# Designing a nanobody against a mycobacterial DUF732 protein

The target is a DUF732 domain-containing protein from Mycobacterium.

Target sequence: MALLAIGYAPAPAAHADATENLLSAVAQARAGTSCGALRPNPVVDQVAAKINQSTQDYMEHRATQTPLYDPLTGLKILGYGGSKASLLQGASTSDADSIKALILQGYNKIPDCTFADIGANMQQNERTGYWLTAVVLAGP

Starting nanobody, numbered sequentially rather than by an antibody scheme: QVQLVESGGGLVQPGRSLRLSCAASGYTGKIFKMAWYRQAPGKQRELVASIFKIGIPEYADSVKGRFTISRDNGKNTVYLQMNSLKPEDTAVYYCNVNDDDYWGQGTQVTVSS

Computed backbone of the complex, before any changes:
């Protein structure tokens, strides 16, 4: 194999870029509402990532338990002080369409001004090529 | 008190189509995966197709390109569109939720001239 015959970006960098695009898309949708901006929050990010990974583990038969689906439990375990949370998810063979799917699913949640914080994660499943998106919205 | 009710089976000629449906009721948890299995006489039950809550489908090699799985998350209902049916598709078809060990009565599909 020539030195650069397989020269594509490592998966972690591609996931970080896609996650930043996801956050920007939600922020843009939120800006079109009467609500204040959502604050990115590292604890909420961790919950989104754990949920996204549990979905992949279930799909790949690495876990027999169904995926995590309640973001509030994970937030409380990690010390988030609020009591409100919502999970938004999307999937598609392209990262842009996976983000679009999540925005459409969240049409009632993104304009809910009681959410103050956001965490996000995008991952691509190597076997299927599907991009999986997860967003956690959280508030007091 | 989970109930799985399969319907849509029948006797058809090779090359024809059928559409199966299955409604899950009494399920109190989240449904992350719905699937269709089939069992022919004297054979083990085998996976035909599955679909995850997030919309990603998977198919057995023997049905790819002929069968399409879909679901309505709001109704906990899974569908199987079966096109270009062959005699080897003859079986009782069962739906399944989350790979749990609950099974309905199934619906008979018979493909014969």
């Amino acid at each position: 194999m020539a030195l650069l015959a397989i020269g594509y970006a490592p998966a972690p960098a591609a996931h970080a870029d896609a996650t930043e695009n996801l956050l920007s898309a939600v922020a843009q949708a939120r800006a079109g509402t009467s609500c204040g901006a959502l604050r990115p929050n590292p604890v909420v990010d961790q919950v989104a990532a754990k949920i996204n990974q549990s979905t992949q583990d279930y799909m790949e038969h690495r876990a027999t338990q169904t995926p995590l689906y309640d973001p509030l439990t994970g937030l409380k375990i990690l010390g988030y002080g609020g009591s409100k949370a919502s999970l938004l998810q999307g999937a598609s063979t392209s990262d842009a369409d996976s983000i679009k799917a999540l925005i459409l699913q969240g049409y009632n949640k993104i304009p809910d001004c009681t959410f103050a914080d956001i965490g996000a994660n995008m991952q691509q499943n190597e076997r299927t090529g599907y991009w999986l998106t997860a967003v956690v919205l959280a508030g007091p | 008190q989970v109930q799985l009710v399969e319907s849509g089976g029948g006797l058809v000629q090779p090359g024809r189509s059928l559409r199966l449906s299955c409604a899950a009721s009494g399920y109190t948890g989240k449904i992350f995966k719905m699937a269709w299995y089939r069992q022919a006489p004297g054979k083990q039950r085998e996976l035909v197709a599955s679909i995850f809550k997030i919309g990603i489908p998977e198919y057995a090699d023997s049905v790819k390109g002929r069968f399409t799985i879909s679901r309505d998350n709001g109704k906990n209902t899974v569908y199987l569109q079966m096109n270009s049916l062959k005699p080897e598709d003859t079986a009782v078809y069962y739906c399944n939720v989350n790979d749990d060990d609950y099974w309905g009565q199934g619906t008979q599909v018979t493909v014969s001239s």

All structures and binding outcomes here are computed predictions, not measurements.

## Trial 1: F52M + N98D

As a result of F52M + N98D, predicted affinity is neither gained nor lost. In the binder's CDR2, Met52 lies against target Tyr58 and Met59 just as Phe52 does, suggesting that this contact needs no aromatic ring. In CDR3, Asn98 rests on target Thr66, whereas Asp98 only grazes Thr66 and Tyr58. Binder Ile54 also loses target Leu132. The starting design remains the baseline.

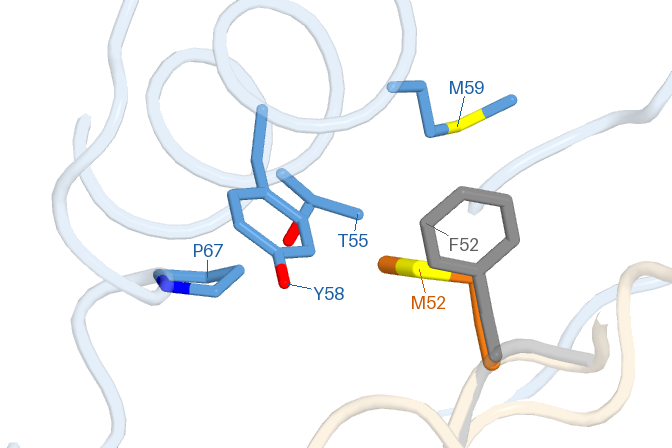
F52M beside target Thr55, Tyr58, Met59 and Pro67, with the old side chain in gray, the new one in orange and target residues in blue. These views use one predicted model apiece and draw its polar contacts as dashes; the discussion ignores those that don't recur across predictions.

## Trial 2: F32Y + F52N

What F32Y + F52N does in the model is sharply reduce binding. The variant cannot be placed reliably on the target. In the baseline, CDR1's Phe32 covers target Thr66, Pro67 and Tyr69, while Phe52 covers target Tyr58 and Met59. Both replacements bring polar groups to largely nonpolar contacts, and either could be costly, since burying such a group means stripping away its water.

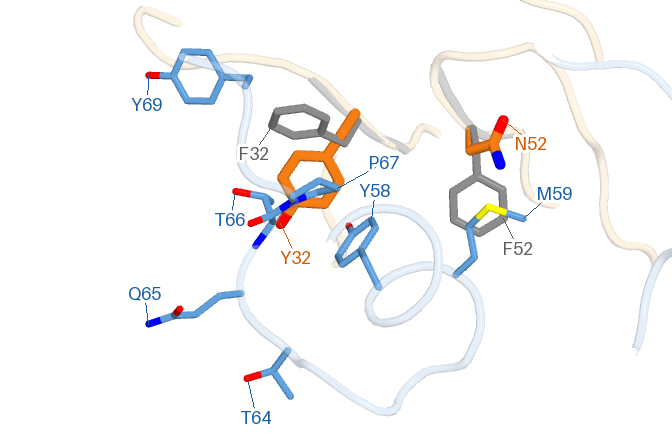
F32Y + F52N overlaid on the baseline pose, near target Tyr58, Met59, Thr66, Pro67 and Tyr69.

## Trial 3: F52Y + N98F

Modeling suggests that, upon F52Y + N98F, the binder loses affinity. Tyr52 keeps the old contacts with target Tyr58 and Met59, but Phe98 gives up target Thr66 and finds no stable partner. The lost contact may matter, although the hydroxyl added at binder position 52 could also contribute.

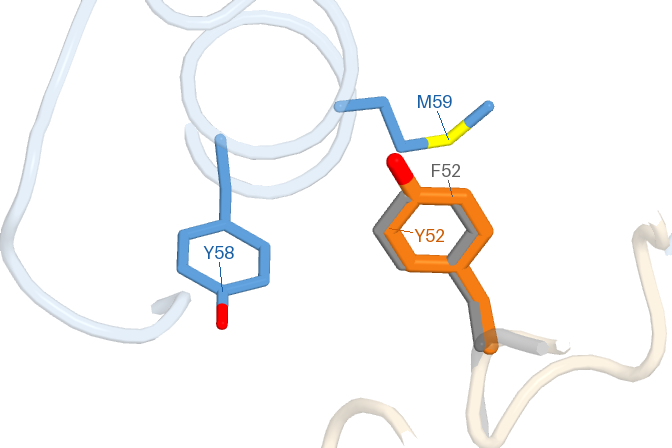
F52Y beside target Tyr58 and Met59.

## Trial 4: I54T + E58M

The model suggests that I54T + E58M leaves affinity far lower than before, with no dependable binding pose. In the baseline's CDR2, Ile54 sits on target Gln89, Ala91 and Leu132, and Glu58 forms a salt bridge with target Arg127. Threonine offers less nonpolar surface and methionine has no charge, so two different interactions are put at risk together.

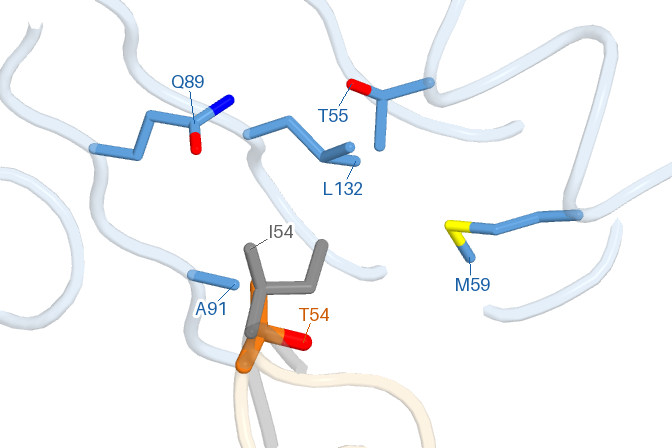
I54T overlaid on the baseline pose, near target Gln89, Ala91 and Leu132.

## Trial 5: F32G + I56L

Introduced into the binder, F32G + I56L gives a predicted affinity that is severely compromised. No convincing complex emerges. Glycine removes the ring that covers target Thr66, Pro67 and Tyr69. CDR2's Ile56 normally fits against target Met59, Ala91 and Tyr130, and leucine, though the same size, branches farther from the backbone and may fit differently.

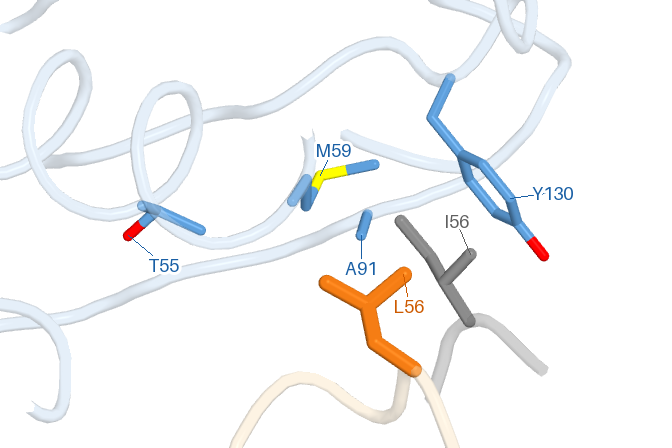
I56L beside target Thr55, Met59, Ala91 and Tyr130.

## Trial 6: F52H + I56V

As a result of F52H + I56V, much of the predicted affinity is lost, and the binder's placement becomes uncertain. Both original side chains touch target Met59. Histidine makes binder position 52 more polar and valine shortens position 56, so the pair may weaken the nonpolar cover over that methionine.

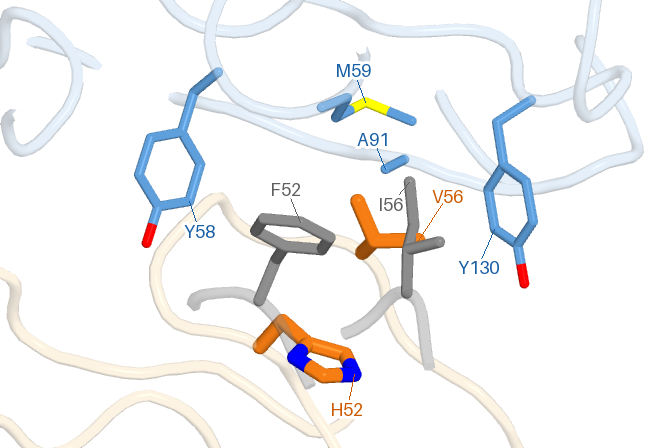
F52H + I56V near target Tyr58, Met59, Ala91 and Tyr130.

## Trial 7: K33S + I56V

What K33S + I56V does, according to the model, is leave binding about as it was. In CDR1, Ser33 keeps Lys33's contact with target Tyr58 and adds a hydrogen bond to it. Val56 retains target Met59 and Tyr130 but misses Ala91. Binder Phe32 gains target Tyr58, while Ile54 loses target Leu132.

Valine's tolerance here casts suspicion on His52 in the previous trial, unless Ser33 is compensating. The baseline is unchanged.

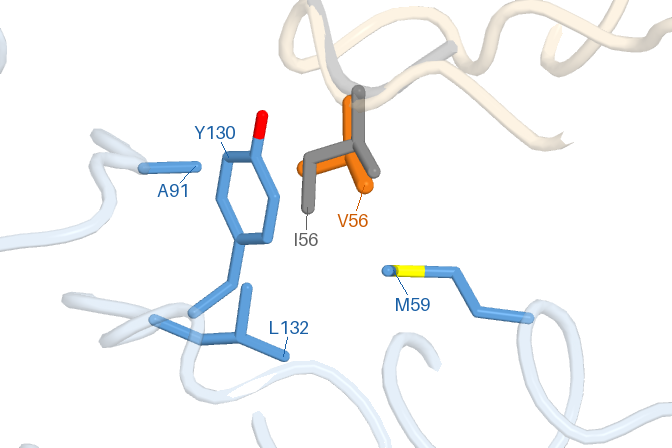
I56V beside target Met59, Ala91, Tyr130 and Leu132.

## Trial 8: K30V + I54E

Modeling suggests that, upon K30V + I54E, the binder loses a great deal of affinity. It has no trustworthy pose. Lys30 in CDR1 lays its long chain against target Tyr69, which valine may be too short to reach. Glu54 brings a charge to the uncharged patch of target Gln89, Ala91 and Leu132, another plausible cause.

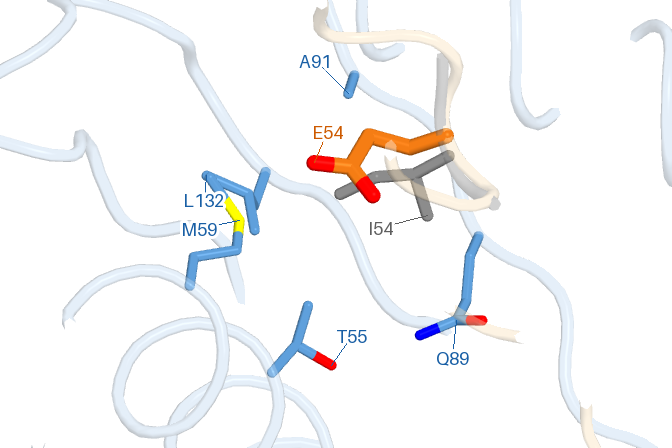
I54E overlaid on the baseline pose, near target Gln89, Ala91 and Leu132.

## Trial 9: K33Y + I54H

The model suggests that K33Y + I54H leaves affinity much lower, again without a settled pose. Tyrosine may crowd target Tyr58, which the slender Lys33 lies against. Histidine puts a polar ring where Ile54 meets the target's strands. Every polar replacement at binder position 54 so far accompanies a large predicted loss, though never as the only change.

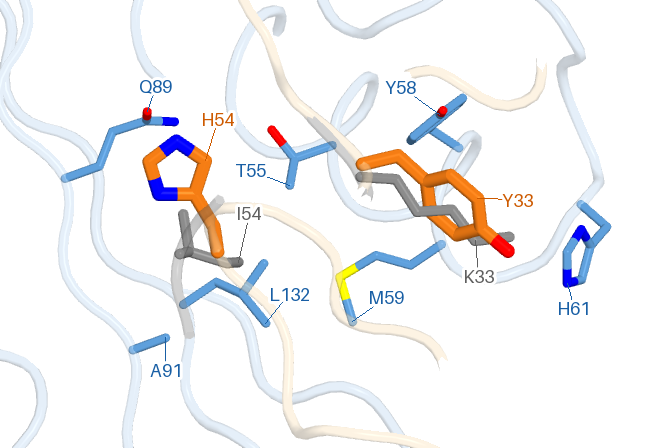
K33Y + I54H overlaid on the baseline pose, near target Tyr58, Gln89, Ala91 and Leu132.

## Trial 10: F32H + I56L

Introduced together, F32H + I56L gives a computed affinity that is badly compromised. The model cannot position this variant with confidence. Histidine restores a ring at binder position 32, but a smaller, more polar one than Phe32 offers to target Thr66, Pro67 and Tyr69. Because Leu56 is also present in trial 5, the comparison cannot tell which position is responsible.

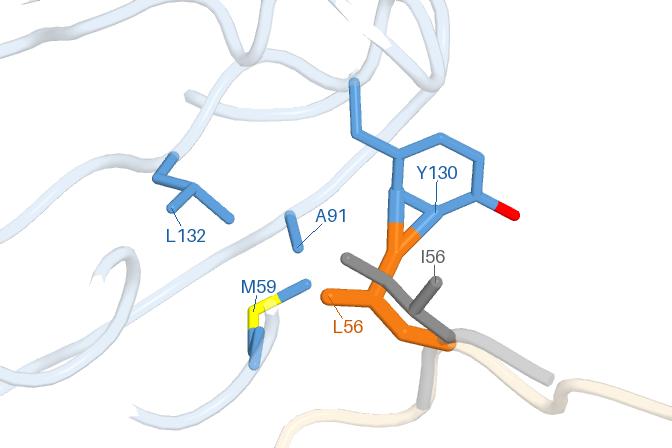
I56L beside target Met59, Ala91, Tyr130 and Leu132.

## Trial 11: I54Y + I56L

As a result of I54Y + I56L, predicted affinity is lost. Tyr54 keeps only target Ala91, giving up Gln89 and Leu132, while Leu56 holds target Met59 and Tyr130 but loses Ala91. Target Tyr58 gains hydrogen bonds with binder Asn98, through the backbone, and Asp99, but these apparently do not offset the poorer fit against the strands. Leu56 is at least compatible with a defined pose.

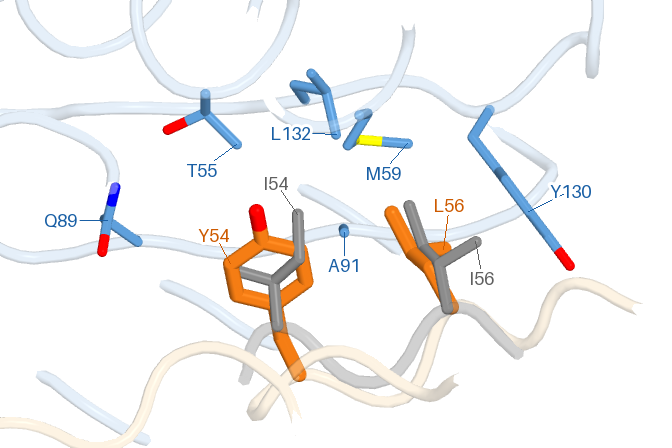
I54Y + I56L near target Met59, Gln89, Ala91, Tyr130 and Leu132.

## Trial 12: F32G + K33V

What F32G + K33V does is reduce modeled binding. Gly32 makes no lasting contact where Phe32 covers target Thr66, Pro67 and Tyr69. Its neighbors partly fill in: Val33 touches target Thr66 as well as Tyr58, and Phe52 reaches target Pro67. Binder Asp99 gains a hydrogen bond to target Tyr58, while Ile54 loses target Leu132. The scattered gains seem a poor substitute for the ring.

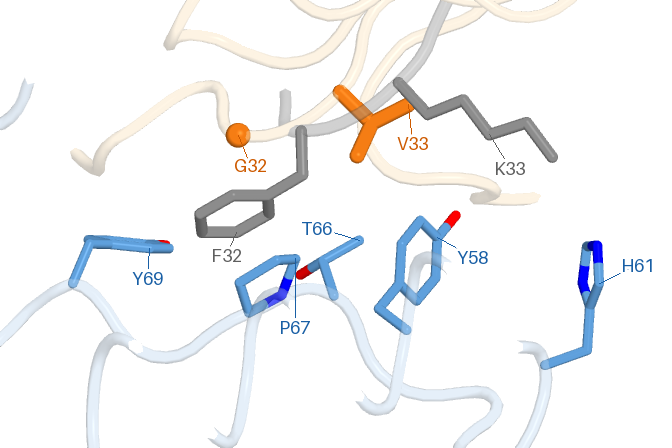
F32G + K33V near target Tyr58, Thr66, Pro67 and Tyr69.

## Trial 13: K30M + F52L

Modeling suggests that, upon K30M + F52L, the binder gains affinity. Met30 keeps the contact with target Tyr69, so lysine's charge appears dispensable. Leu52 stays on target Met59 but releases Tyr58. Binder Phe32 picks up that tyrosine and leaves target Tyr69, and Ile54 loses target Leu132.

The smaller leucine may let neighboring side chains settle better, but the contacts do not clearly explain the gain, and neither replacement is tested alone. Both are carried forward in the new baseline.

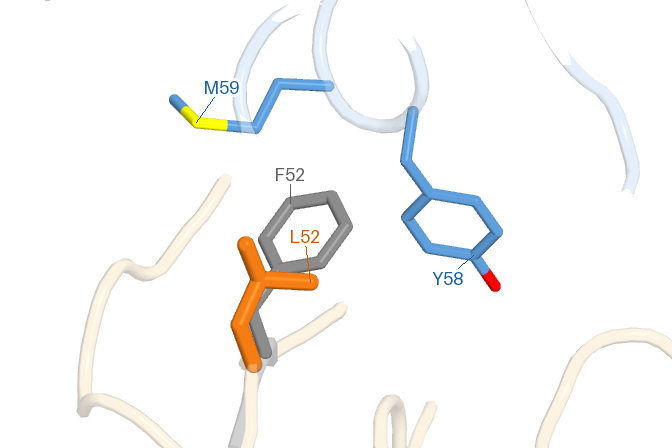
F52L beside target Tyr58 and Met59.

## Trial 14: L52G + N98V

The model suggests that L52G + N98V leaves affinity far below the new baseline's, with no credible pose. Glycine removes the side chain covering target Met59 and may make CDR2 more flexible. Valine replaces Asn98's polar amide beside target Thr66 with a branched hydrocarbon. Either change could unsettle the complex.

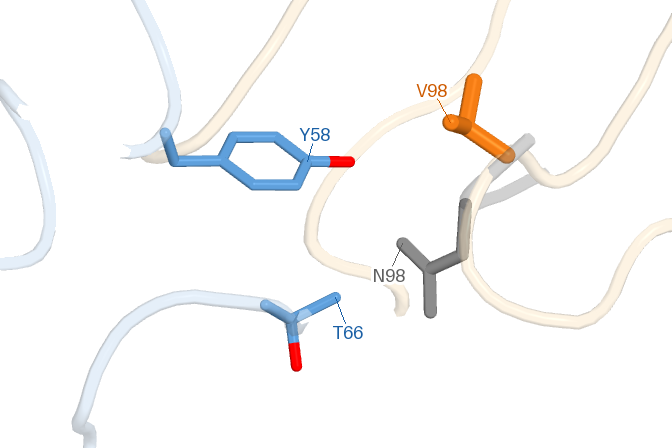
N98V overlaid on the baseline pose, near target Tyr58 and Thr66.

## Trial 15: I54M + E58L

Introduced into the binder, I54M + E58L gives a predicted affinity that is roughly conserved. Met54 keeps target Gln89 and Ala91. Leu58 trades the salt bridge to target Arg127 for contacts with target Tyr58 and His61, and the pose shifts.

Binder Phe32 leaves target Tyr58 for Tyr69 and Gln89, and Lys33 gains target Thr66. Binder Leu52 and Ile56 lose target Met59 and Tyr130, respectively. The salt bridge thus seems replaceable, at least in this rearranged interface. The baseline stands.

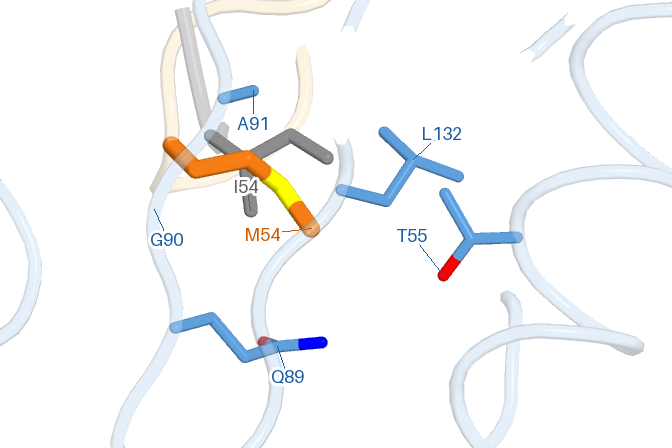
I54M beside target Gln89, Gly90, Ala91 and Leu132.

## Trial 16: F32W + K33I

As a result of F32W + K33I, the binder is predicted to lose affinity. Trp32 meets the same target residues as Phe32, namely Tyr58, Thr66 and Pro67, so its larger ring finds no new partner. Ile33 only brushes target Tyr58, and binder Asn98 loses target Thr66. Added bulk or branching may disturb the fit here.

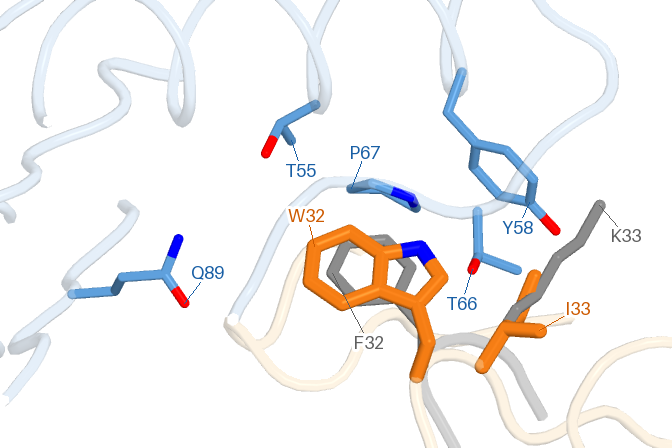
F32W + K33I near target Tyr58, Thr66 and Pro67.

## Trial 17: M30R + P57K

What M30R + P57K does in the model is boost binding. Arg30 lies against target Tyr69, as lysine and methionine do, consistent with a preference for a long chain. In CDR2, Pro57's contact with target Tyr130 gives way to a backbone hydrogen bond from Lys57. Proline lacks a backbone NH and restricts the chain, so its removal may matter more than lysine's charge.

Binder Asn98 also gains a backbone hydrogen bond to target Tyr58. The two replacements' contributions cannot be separated, and both enter the baseline.

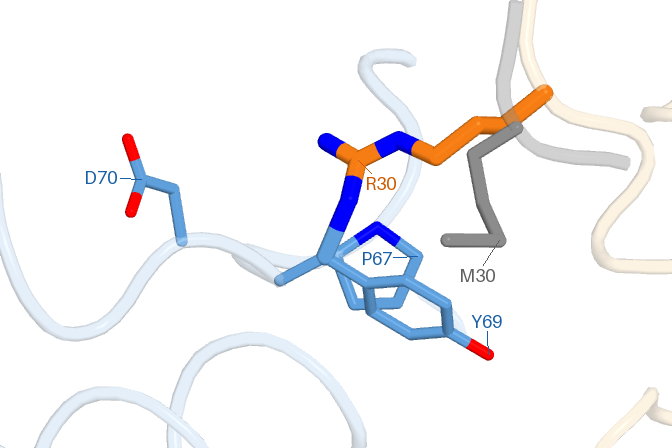
M30R beside target Pro67, Tyr69 and Asp70.

## Trial 18: F32G + I54F

Modeling suggests that, upon F32G + I54F, affinity falls steeply. Gly32 merely skims target Thr66 and Tyr69, while Phe54 adds target Thr55 and Gly90 to Gln89 and Ala91. The pose shifts, bringing binder Lys33 to target Thr66 and Leu52 to target Pro67, with a hydrogen bond between binder Ser50 and target Tyr58.

However, Leu52 leaves target Met59, and the backbone hydrogen bonds of binder Lys57 and Asn98 both vanish. The new contacts seem to come at the expense of more useful ones, and the baseline is kept.

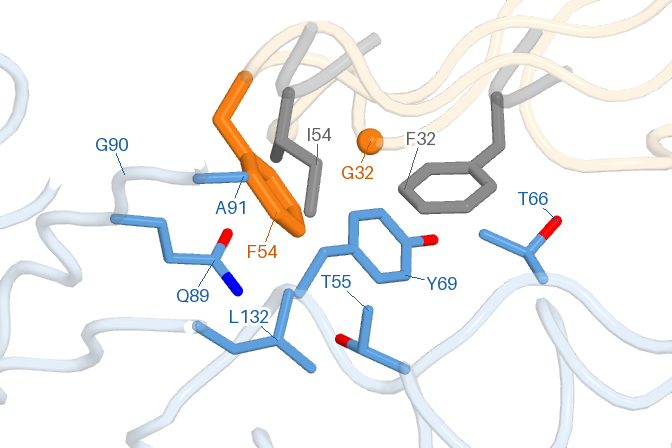
F32G + I54F near target Thr55, Thr66, Tyr69, Gln89, Gly90 and Ala91.

## The final design and what the target wants

The best design is that of trial 17. It carries K30R + F52L + P57K relative to the start, and is predicted to bind far better, with a confidently modeled interface.

Final sequence: QVQLVESGGGLVQPGRSLRLSCAASGYTGRIFKMAWYRQAPGKQRELVASILKIGIKEYADSVKGRFTISRDNGKNTVYLQMNSLKPEDTAVYYCNVNDDDYWGQGTQVTVSS

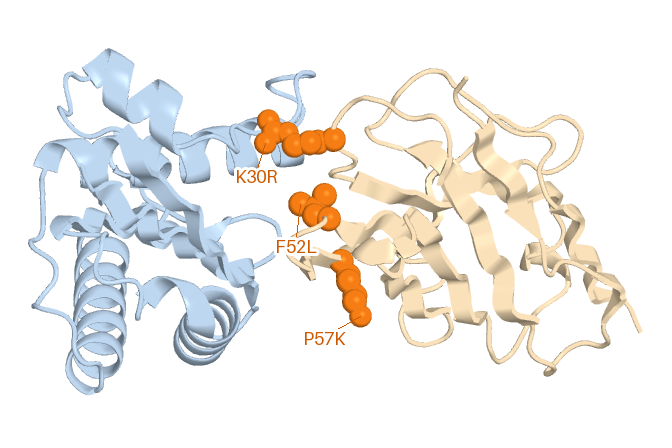
The final complex, with the target in pale blue, the binder in pale orange and side chains that differ from the start as orange spheres.

The predictions favor medium-sized nonpolar side chains in CDR2. Binder Leu52 covers target Met59, Ile54 meets target Gln89 and Ala91, and Ile56 spans target Met59, Ala91, Tyr130 and Leu132. Methionine appears tolerable at binder positions 52 and 54, and valine at 56 in one pairing.

In CDR1, they favor a long side chain at position 30 against target Tyr69, and phenylalanine at 32 against target Tyr58, Thr66 and Pro67. Position 33, beside target Tyr58, accepts lysine or serine.

Polar contacts complete the modeled interface: backbone hydrogen bonds link binder Lys57 to target Tyr130 and binder Asn98 to target Tyr58. Binder Glu58 pairs with target Arg127 and touches Thr128, although leucine can serve in a shifted pose.

The predictions disfavor replacing binder Phe32, and placing polar residues or glycine at 52, polar or aromatic residues at 54, leucine at 56, branched or aromatic residues at 33, or nonpolar ones at 98. Since every trial pairs two replacements, these are trends rather than effects established one residue at a time.